# Mutating a nanobody against the molybdopterin synthase sulfur carrier subunit

Target, the bacterial molybdopterin synthase sulfur carrier subunit: MTVTVRVPAALRALAGGRSELAAPAGRLRDVLDAVGRESPALLERVVDAGALRRHVNVFVNDEDVRFRELLDTPVRDGDRVTIVPAIGGGW

Starting nanobody (VHH): QVQLVESGGGVVQAGGSLRLSCAASGSTSSIERMAWYRQAPGNVRRLVAAINTGSGSTNYEDSVRGRFTISRDNAENTVSLQMNSLKPEDTAIYYCNVLLLDRVRNTYYNSWGQGTQVTVSS

Predicted complex (target, then binder):
Amino acid sequence: MTVTVRVPAALRALAGGRSELAAPAGRLRDVLDAVGRESPALLERVVDAGALRRHVNVFVNDEDVRFRELLDTPVRDGDRVTIVPAIGGGW
Amino acid sequence: QVQLVESGGGVVQAGGSLRLSCAASGSTSSIERMAWYRQAPGNVRRLVAAINTGSGSTNYEDSVRGRFTISRDNAENTVSLQMNSLKPEDTAIYYCNVLLLDRVRNTYYNSWGQGTQVTVSS
């Protein structure tokens, strides 16, 4: 049971230089919380007080979660979560 | 805070049409996107259509593309969903949704309507 979290080059220093992290399936908030237990600075760049920050975009299998349930978006085994720095506040 | 008021649901025969409407009030300048979602019995709520309030770009679920049209009126902060060529598979509760930007925290949050039933009989 594995979710792959892809970390953009600009943020890899916050993940110990890793480009991919593993997490268990669940809601996106649970996936990001699991990542944040190993890389808390990375979590802080994505989430503030349980809400998705404007200056990063998060995708589940190429779907922007702003068009889904934000941090309540379901993430299943084998899914890919991609974190992307947002230019100009998103799309 | 944004309040959403939905209207236009009902019962229609297959092949028919309905127009859903959703009026947003309150702190509407923070709305970044307006959308319709639907939830059929026993299923998760899924996006049907969305419209970006800045660019006007639209996005549709594949199964409704070409049959449904989302549109909005900026002056009244109203989003509508024109649903044509309705099928029994379109039967669901339809929810209005807005994506909001909290400009103090620079974070996103959602606001949801209470839903309106659409039933398509065969």
């Amino acid at each position: 049971m594995t979710v792959t979290v892809r970390v953009p080059a600009a943020l890899r220093a916050l993940a110990g230089g890793r480009s991919e992290l593993a997490a268990p399936a669940g809601r996106l908030r649970d996936v990001l919380d699991a990542v944040g237990r190993e890389s808390p600075a990375l979590l802080e760049r994505v989430v503030d007080a349980g809400a998705l920050r404007r200056h990063v975009n998060v995708f589940v299998n190429d779907e922007d979660v702003r068009f889904r349930e934000l941090l309540d978006t379901p993430v299943r085994d084998g899914d890919r979560v991609t974190i992307v720095p947002a230019i100009g506040g998103g799309w | 805070q944004v309040q959403l008021v939905e209207s236009g649901g009902g019962v229609v025969q297959a092949g028919g049409s309905l127009r859903l409407s959703c009026a947003a009030s309150g702190s509407t300048s923070s709305i970044e996107r307006m959308a319709w979602y639907r939830q059929a019995p026993g299923n998760v709520r899924r996006l049907v259509a969305a419209i970006n309030t800045g660019s006007g770009s639209t996005n549709y679920e594949d199964s409704v593309r070409g049959r449904f049209t989302i549109s909005r009126d900026n002056a009244e902060n109203t989003v509508s969903l024109q649903m044509n060529s309705l099928k029994p598979e379109d039967t669901a509760i339809y929810y209005c949704n807005v994506l909001l930007l909290d400009r103090v925290r620079n974070t996103y949050y959602n606001s949801w309507g209470q839903g309106t039933q659409v039933t398509v009989s065969s």

Numbering is sequential along each chain, with no antibody scheme applied. Nothing here has been assayed: every structure and every effect on binding is a model's prediction.

The site on the target spans a loop from D48 to H55, a helix from V65 to E69 with neighbouring L70, and the tail ending in W91. The binder's CDR3 lies along the loop and reaches target L70, while its CDR1, CDR2 and framework meet the helix. Each step modifies the current lead, initially the starting nanobody.

## Step 1: A50T + N52R + R105K

Introducing A50T + N52R + R105K is predicted to leave binding about the same, so the lead stays. Binder position 52 still packs against target W91, but T50 only grazes target F67, and K105 loses the salt bridge to target D48. Neither weakened contact seems essential.

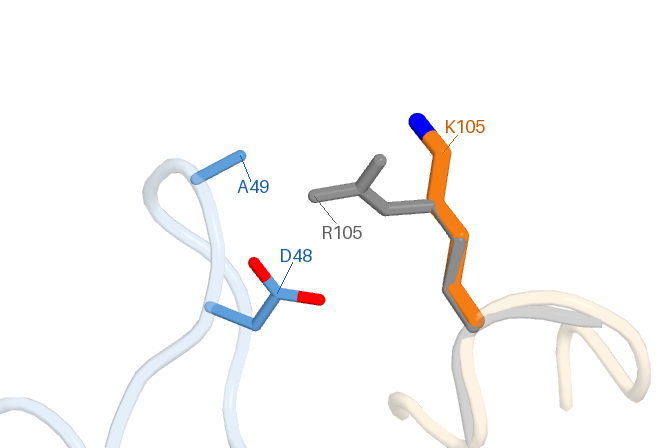
R105K beside target D48 and A49, with the old side chain gray, the new one orange and target residues blue. In every panel, a dashed line is a polar contact in that particular model; the text follows the consensus of the predictions, so the two can differ.

## Step 2: L99V

L99V, compared with the current lead, produces equivalent predicted binding and is not kept. In CDR3, leucine touches target R66 and L70, while the shorter valine reaches only L70. A slightly smaller hydrophobic residue appears adequate.

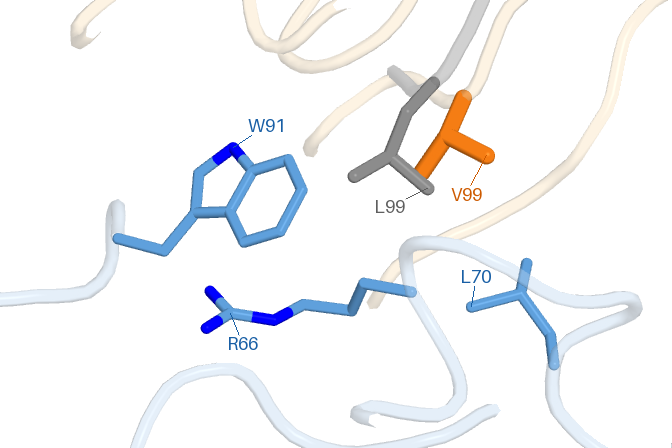
L99V with target R66, L70 and W91.

## Step 3: E32Q

The predicted binding verdict for E32Q is steady, and the lead is unchanged. This CDR1 glutamate only brushes target W91 and glutamine makes no lasting contact, so little changes at the interface.

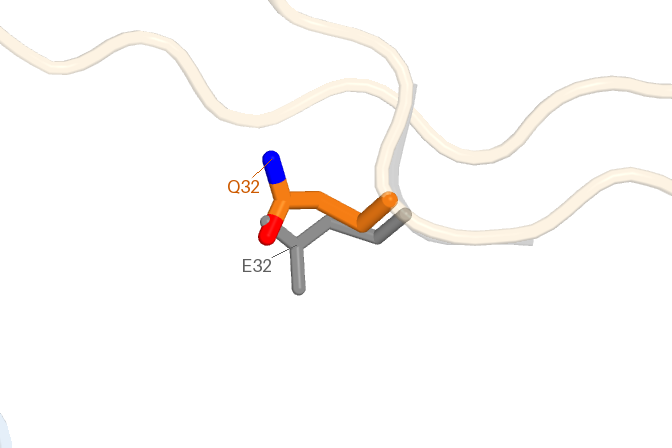
E32Q, with no target residue near enough to draw.

## Step 4: N52Y + L101T + N110Y

Introducing N52Y + L101T + N110Y is expected to lower binding sharply. The original residues rest against target W91, R54 and L70, respectively, but the variant cannot be placed reliably. Crowding by the tyrosines or loss of leucine packing could be responsible.

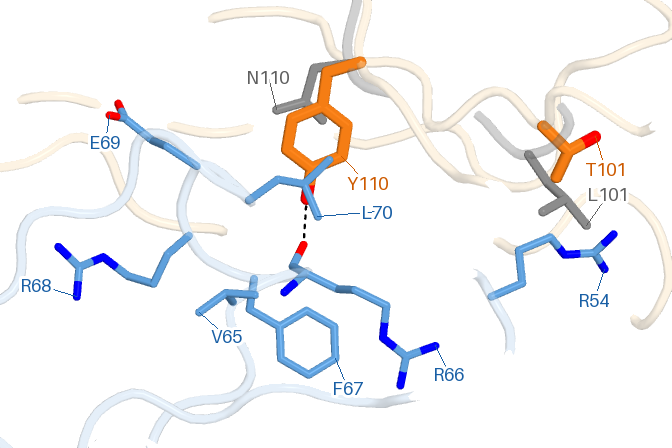
N110Y and L101T with target R54 and V65 through L70.

## Step 5: L101K + T107L

L101K + T107L produces far looser predicted binding than the current lead. Binder L101 normally lies against target R54, and T107 against target A51, L52 and R53. The new arrangement is uncertain, though lysine may repel R54 and leucine may fit the loop poorly.

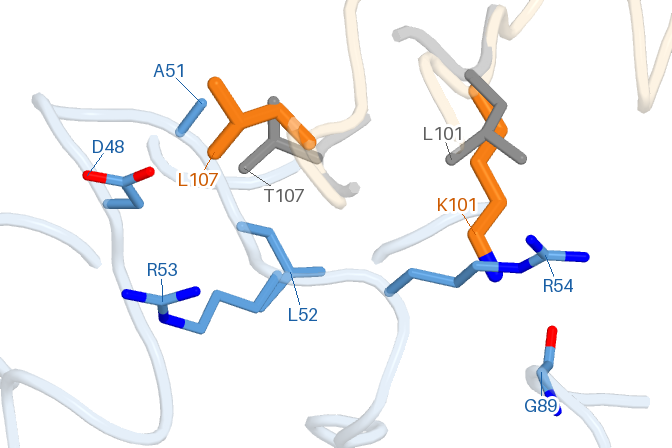
T107L and L101K laid onto the lead's pose, near target A51 through R54.

## Step 6: L101W + T107I

For L101W + T107I, the computed binding verdict is much worse. The same contacts with target A51 through R54 are at stake, and no dependable pose emerges. Neither mutation adds charge, which suggests that size or shape matters at one or both positions.

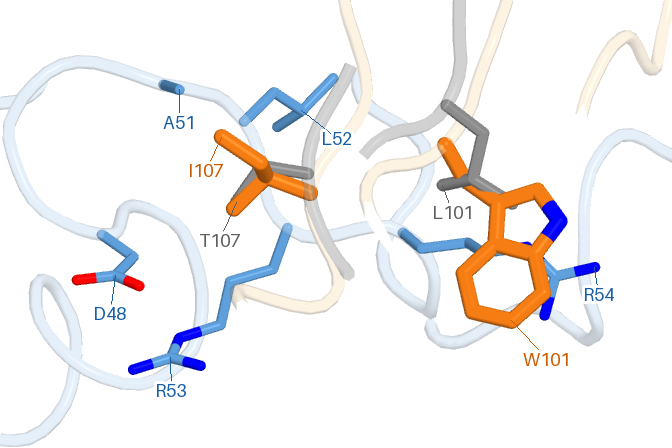
T107I and L101W with target D48 and A51 through R54.

## Step 7: Y108G + Y109E + N110Y

Introducing Y108G + Y109E + N110Y is predicted to lower binding greatly. In the lead, Y108 pairs its backbone with target L52, packs among target L52, R54, R66 and L70, and hydrogen-bonds to R66. Binder Y109 and N110 lie by target L70. The variant's pose is unresolved; losing the Y108 ring is a plausible cause, but is not tested alone.

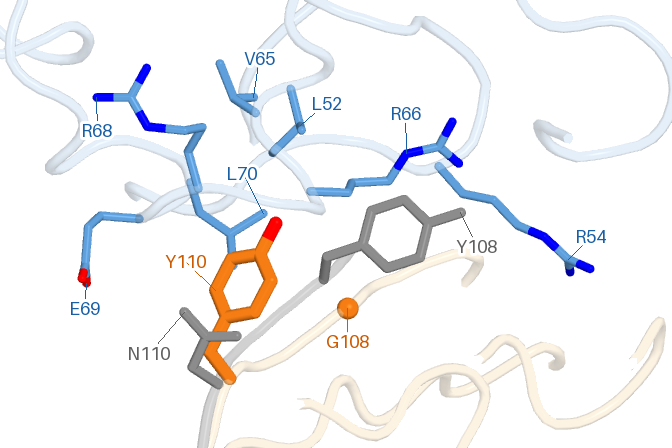
Y108G and N110Y laid onto the lead's pose, near target L52, R54, R66 and L70.

## Step 8: E32Y + R33W + N106W

Against the current lead, E32Y + R33W + N106W gives much looser modelled binding. Binder E32 is peripheral, but R33 hydrogen-bonds to the backbone of target R66, and N106 pairs backbones with target R54. The added aromatics may be too bulky, although there is no trustworthy pose to check.

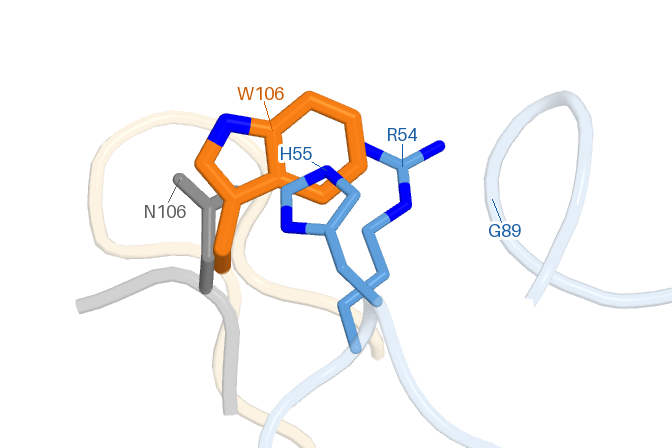
N106W laid onto the lead's pose, near target R54, H55 and G89.

## Step 9: L101D + R105H + N106Q

The predicted verdict on L101D + R105H + N106Q is greatly worsened binding. In the lead, L101 and N106 contact target R54, and R105 pairs with target D48. The variant finds no convincing placement. Aspartate might look like a partner for R54, but leucine's nonpolar packing may suit that spot better.

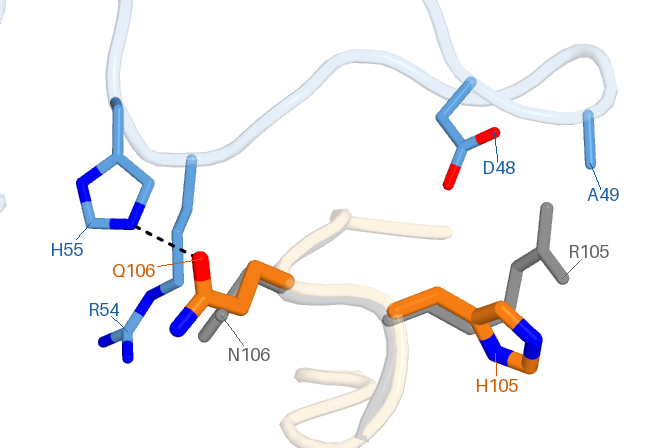
N106Q and R105H with target D48, A49, R54 and H55.

## Step 10: L99G + L101D + R105H

Introducing L99G + L101D + R105H is expected to weaken binding severely. It removes the leucines that cover target R54, R66 and L70, along with the arginine facing target D48. The new contacts are unclear, but lost hydrophobic surface probably contributes.

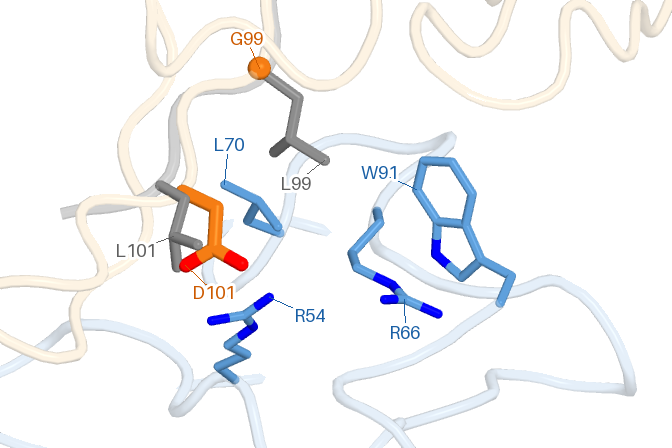
L99G and L101D laid onto the lead's pose, near target R54, R66, L70 and W91.

## Step 11: L99W + Y108H + Y109H

L99W + Y108H + Y109H produces far looser computed binding than the current lead, with no reliable pose. Binder L99 and Y108 ordinarily share target R66 and L70, while Y109 skims L70. Tryptophan could overfill this patch, and histidine at 108 could underfill it.

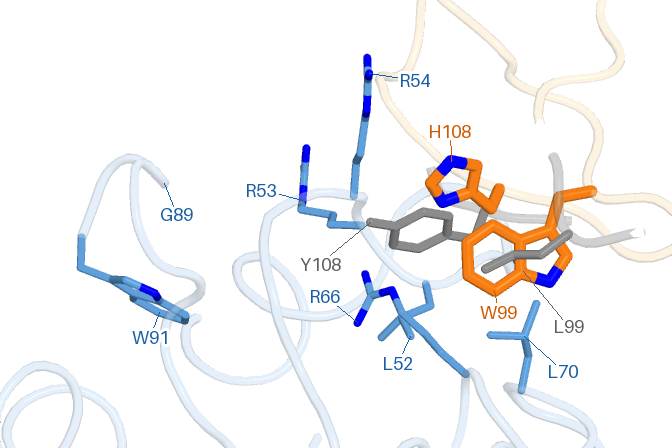
Y108H and L99W with target L52, R54, R66 and L70.

## Step 12: L99I + Y108F

For L99I + Y108F, the predicted binding verdict is worse. Both changes are conservative, yet the pose becomes uncertain. Phenylalanine lacks the hydroxyl that can hydrogen-bond to target R66, and isoleucine branches differently beside target L70. Either could explain the loss.

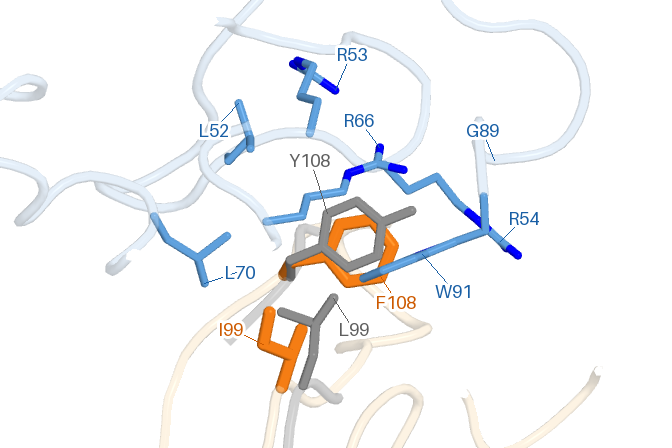
Y108F and L99I with target L52, R54, R66 and L70.

## Step 13: Y109K

Introducing Y109K is predicted to raise binding, and this variant becomes the current lead. Tyrosine hardly reaches target L70, whereas lysine packs against target A51. Binder Y37, R45 and R105 gain packing with target R68, E69 and A49, respectively, while some packing on target F67 and R66 disappears. The benefit may come from the interface resettling as a whole.

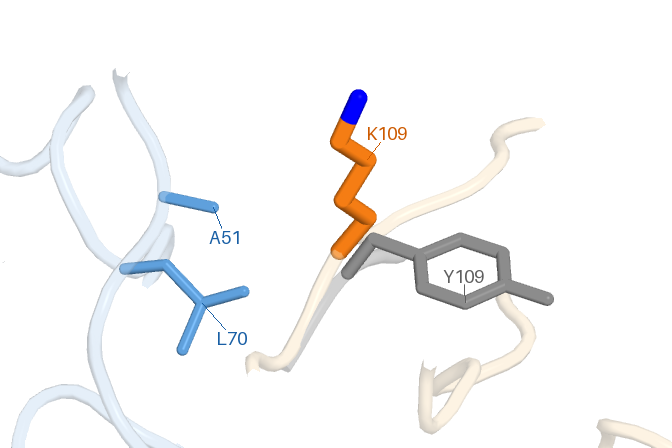
Y109K with target A51 and L70.

## Step 14: N52K + K109F

N52K + K109F, compared with the new lead, produces looser predicted binding and is dropped. Binder N52 has no stable contact in this lead, and K52 gains one with target W91. However, F109 leaves target A51 and skims L70, as tyrosine does. A large aromatic may suit 109 poorly, though N52K could share the blame.

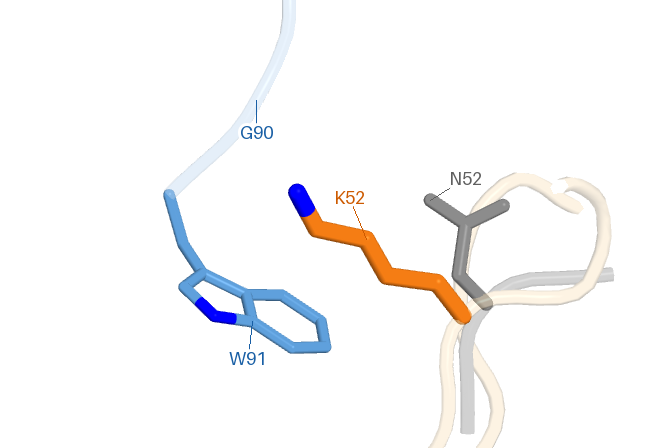
N52K with target G90 and W91.

## Step 15: S55T + R103P + N110M

The computed binding verdict for S55T + R103P + N110M is improved, and all three carry forward. Methionine extends the packing at 110 from target L70 to E69 as well. Proline removes a positive charge near target R54, plausibly easing repulsion, while binder position 55 makes no steady contact either way. Binder R46 also gains packing with target R68. The individual contributions cannot be separated.

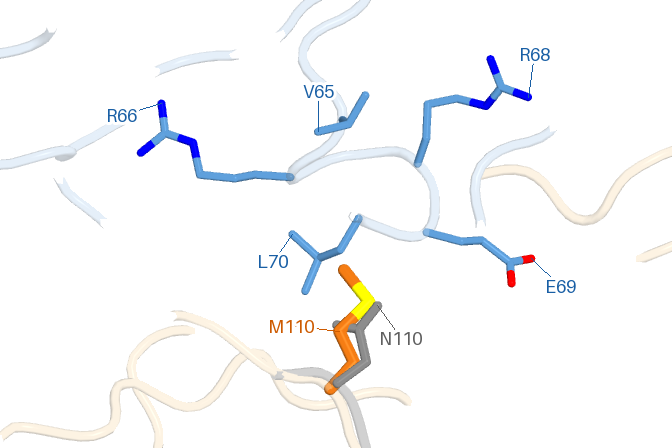
N110M with target V65, R66, R68, E69 and L70.

## Step 16: L99D + L101W + Y108H

Introducing L99D + L101W + Y108H is predicted to lower binding drastically. These binder positions cover target R54, R66 and L70, and Y108 now also hydrogen-bonds to the backbone of target G89. No credible pose results. A charge against L70, extra bulk against R54 and a smaller ring are all possible causes.

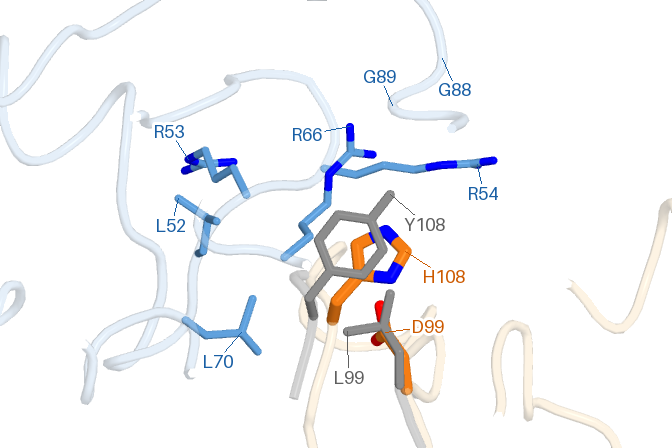
Y108H and L99D laid onto the lead's pose, near target L52, R54, R66 and L70.

## Step 17: E32Q + K109H

E32Q + K109H produces tighter predicted binding than the current lead, and both mutations are kept. The contacts do not explain why. Glutamine gives up a salt bridge that E32 makes with target R54 in this lead. Binder K109 by now only grazes target L70, and histidine touches target A51 and L70 just lightly.

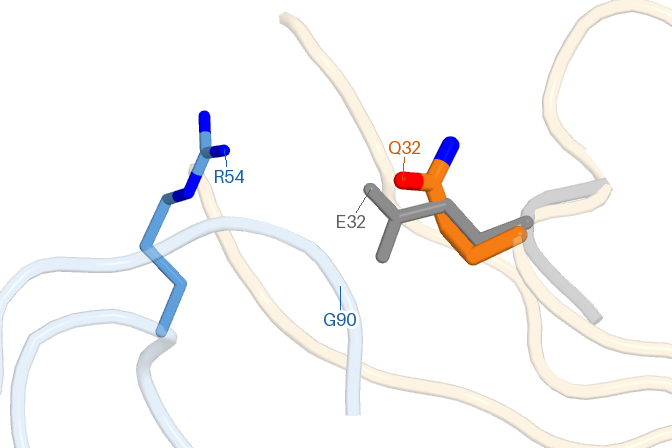
E32Q with target R54 and G90.

## Step 18: N106Y + Y108L + M110I

For N106Y + Y108L + M110I, the modelled binding verdict is much worse. Binder Y106 and I110 retain their predecessors' contacts. L108 keeps the backbone pairing with target L52, but loses packing on target L70 and hydrogen bonds to target R66, G89 and G90. Framework contacts with target R68 and E69 also thin out. That makes Y108L the likeliest cause, without isolating it.

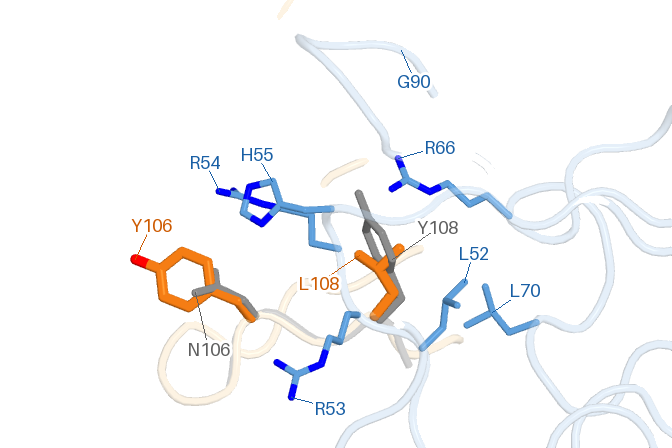
Y108L and N106Y with target L52, R54, R66, L70 and G90.

## Step 19: N106S

Introducing N106S is expected to leave binding intact, and the lead keeps its asparagine. Serine preserves both the packing and the backbone hydrogen bond with target R54, suggesting that this position works largely through its main chain.

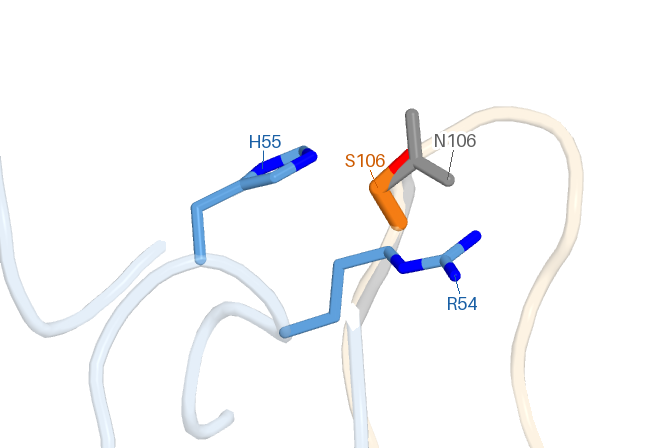
N106S with target R54 and H55.

## What this target wants from a binder

The best design is the lead from step 17, carrying E32Q + S55T + R103P + Y109H + N110M relative to the start. Its predicted binding is far better, and its interface is modelled with confidence.

Final sequence: QVQLVESGGGVVQAGGSLRLSCAASGSTSSIQRMAWYRQAPGNVRRLVAAINTGTGSTNYEDSVRGRFTISRDNAENTVSLQMNSLKPEDTAIYYCNVLLLDPVRNTYHMSWGQGTQVTVSS

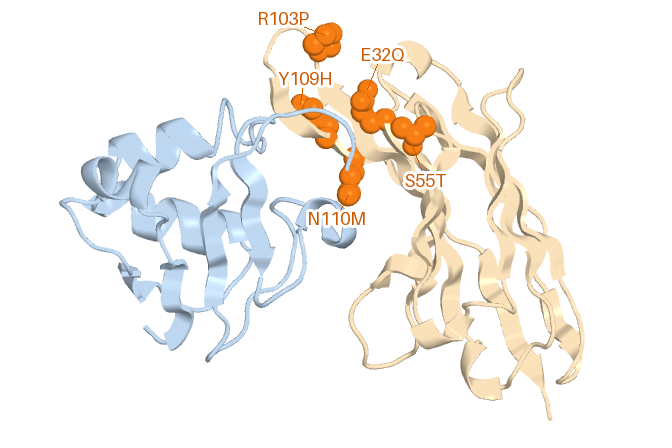
The final complex, with the target pale blue, the binder pale orange and side chains that differ from the start as orange spheres.

The predictions favor a CDR3 that pairs its backbone with target R54 and L52 through positions 106 and 108. Tyrosine looks best suited to 108, combining ring packing with hydrogen bonds to target R66 and the tail. Around it, the favored binder has medium-sized hydrophobic residues: leucine or valine at 99 against target L70, leucine at 101 against target R54, and methionine at 110 across target E69 and L70. A compact T107 fits along the loop, while binder R33, Y37, R45 and W112 hold the target helix.

There is more predicted freedom at binder 105, which accepts lysine, and 106, which accepts serine. Designs with lysine or histidine at 109 and no positive charge at 103 fare best. The predictions argue against replacing Y108, putting charged or very bulky residues at 99 or 101, or enlarging 107, although each of these warnings rests on combined mutations.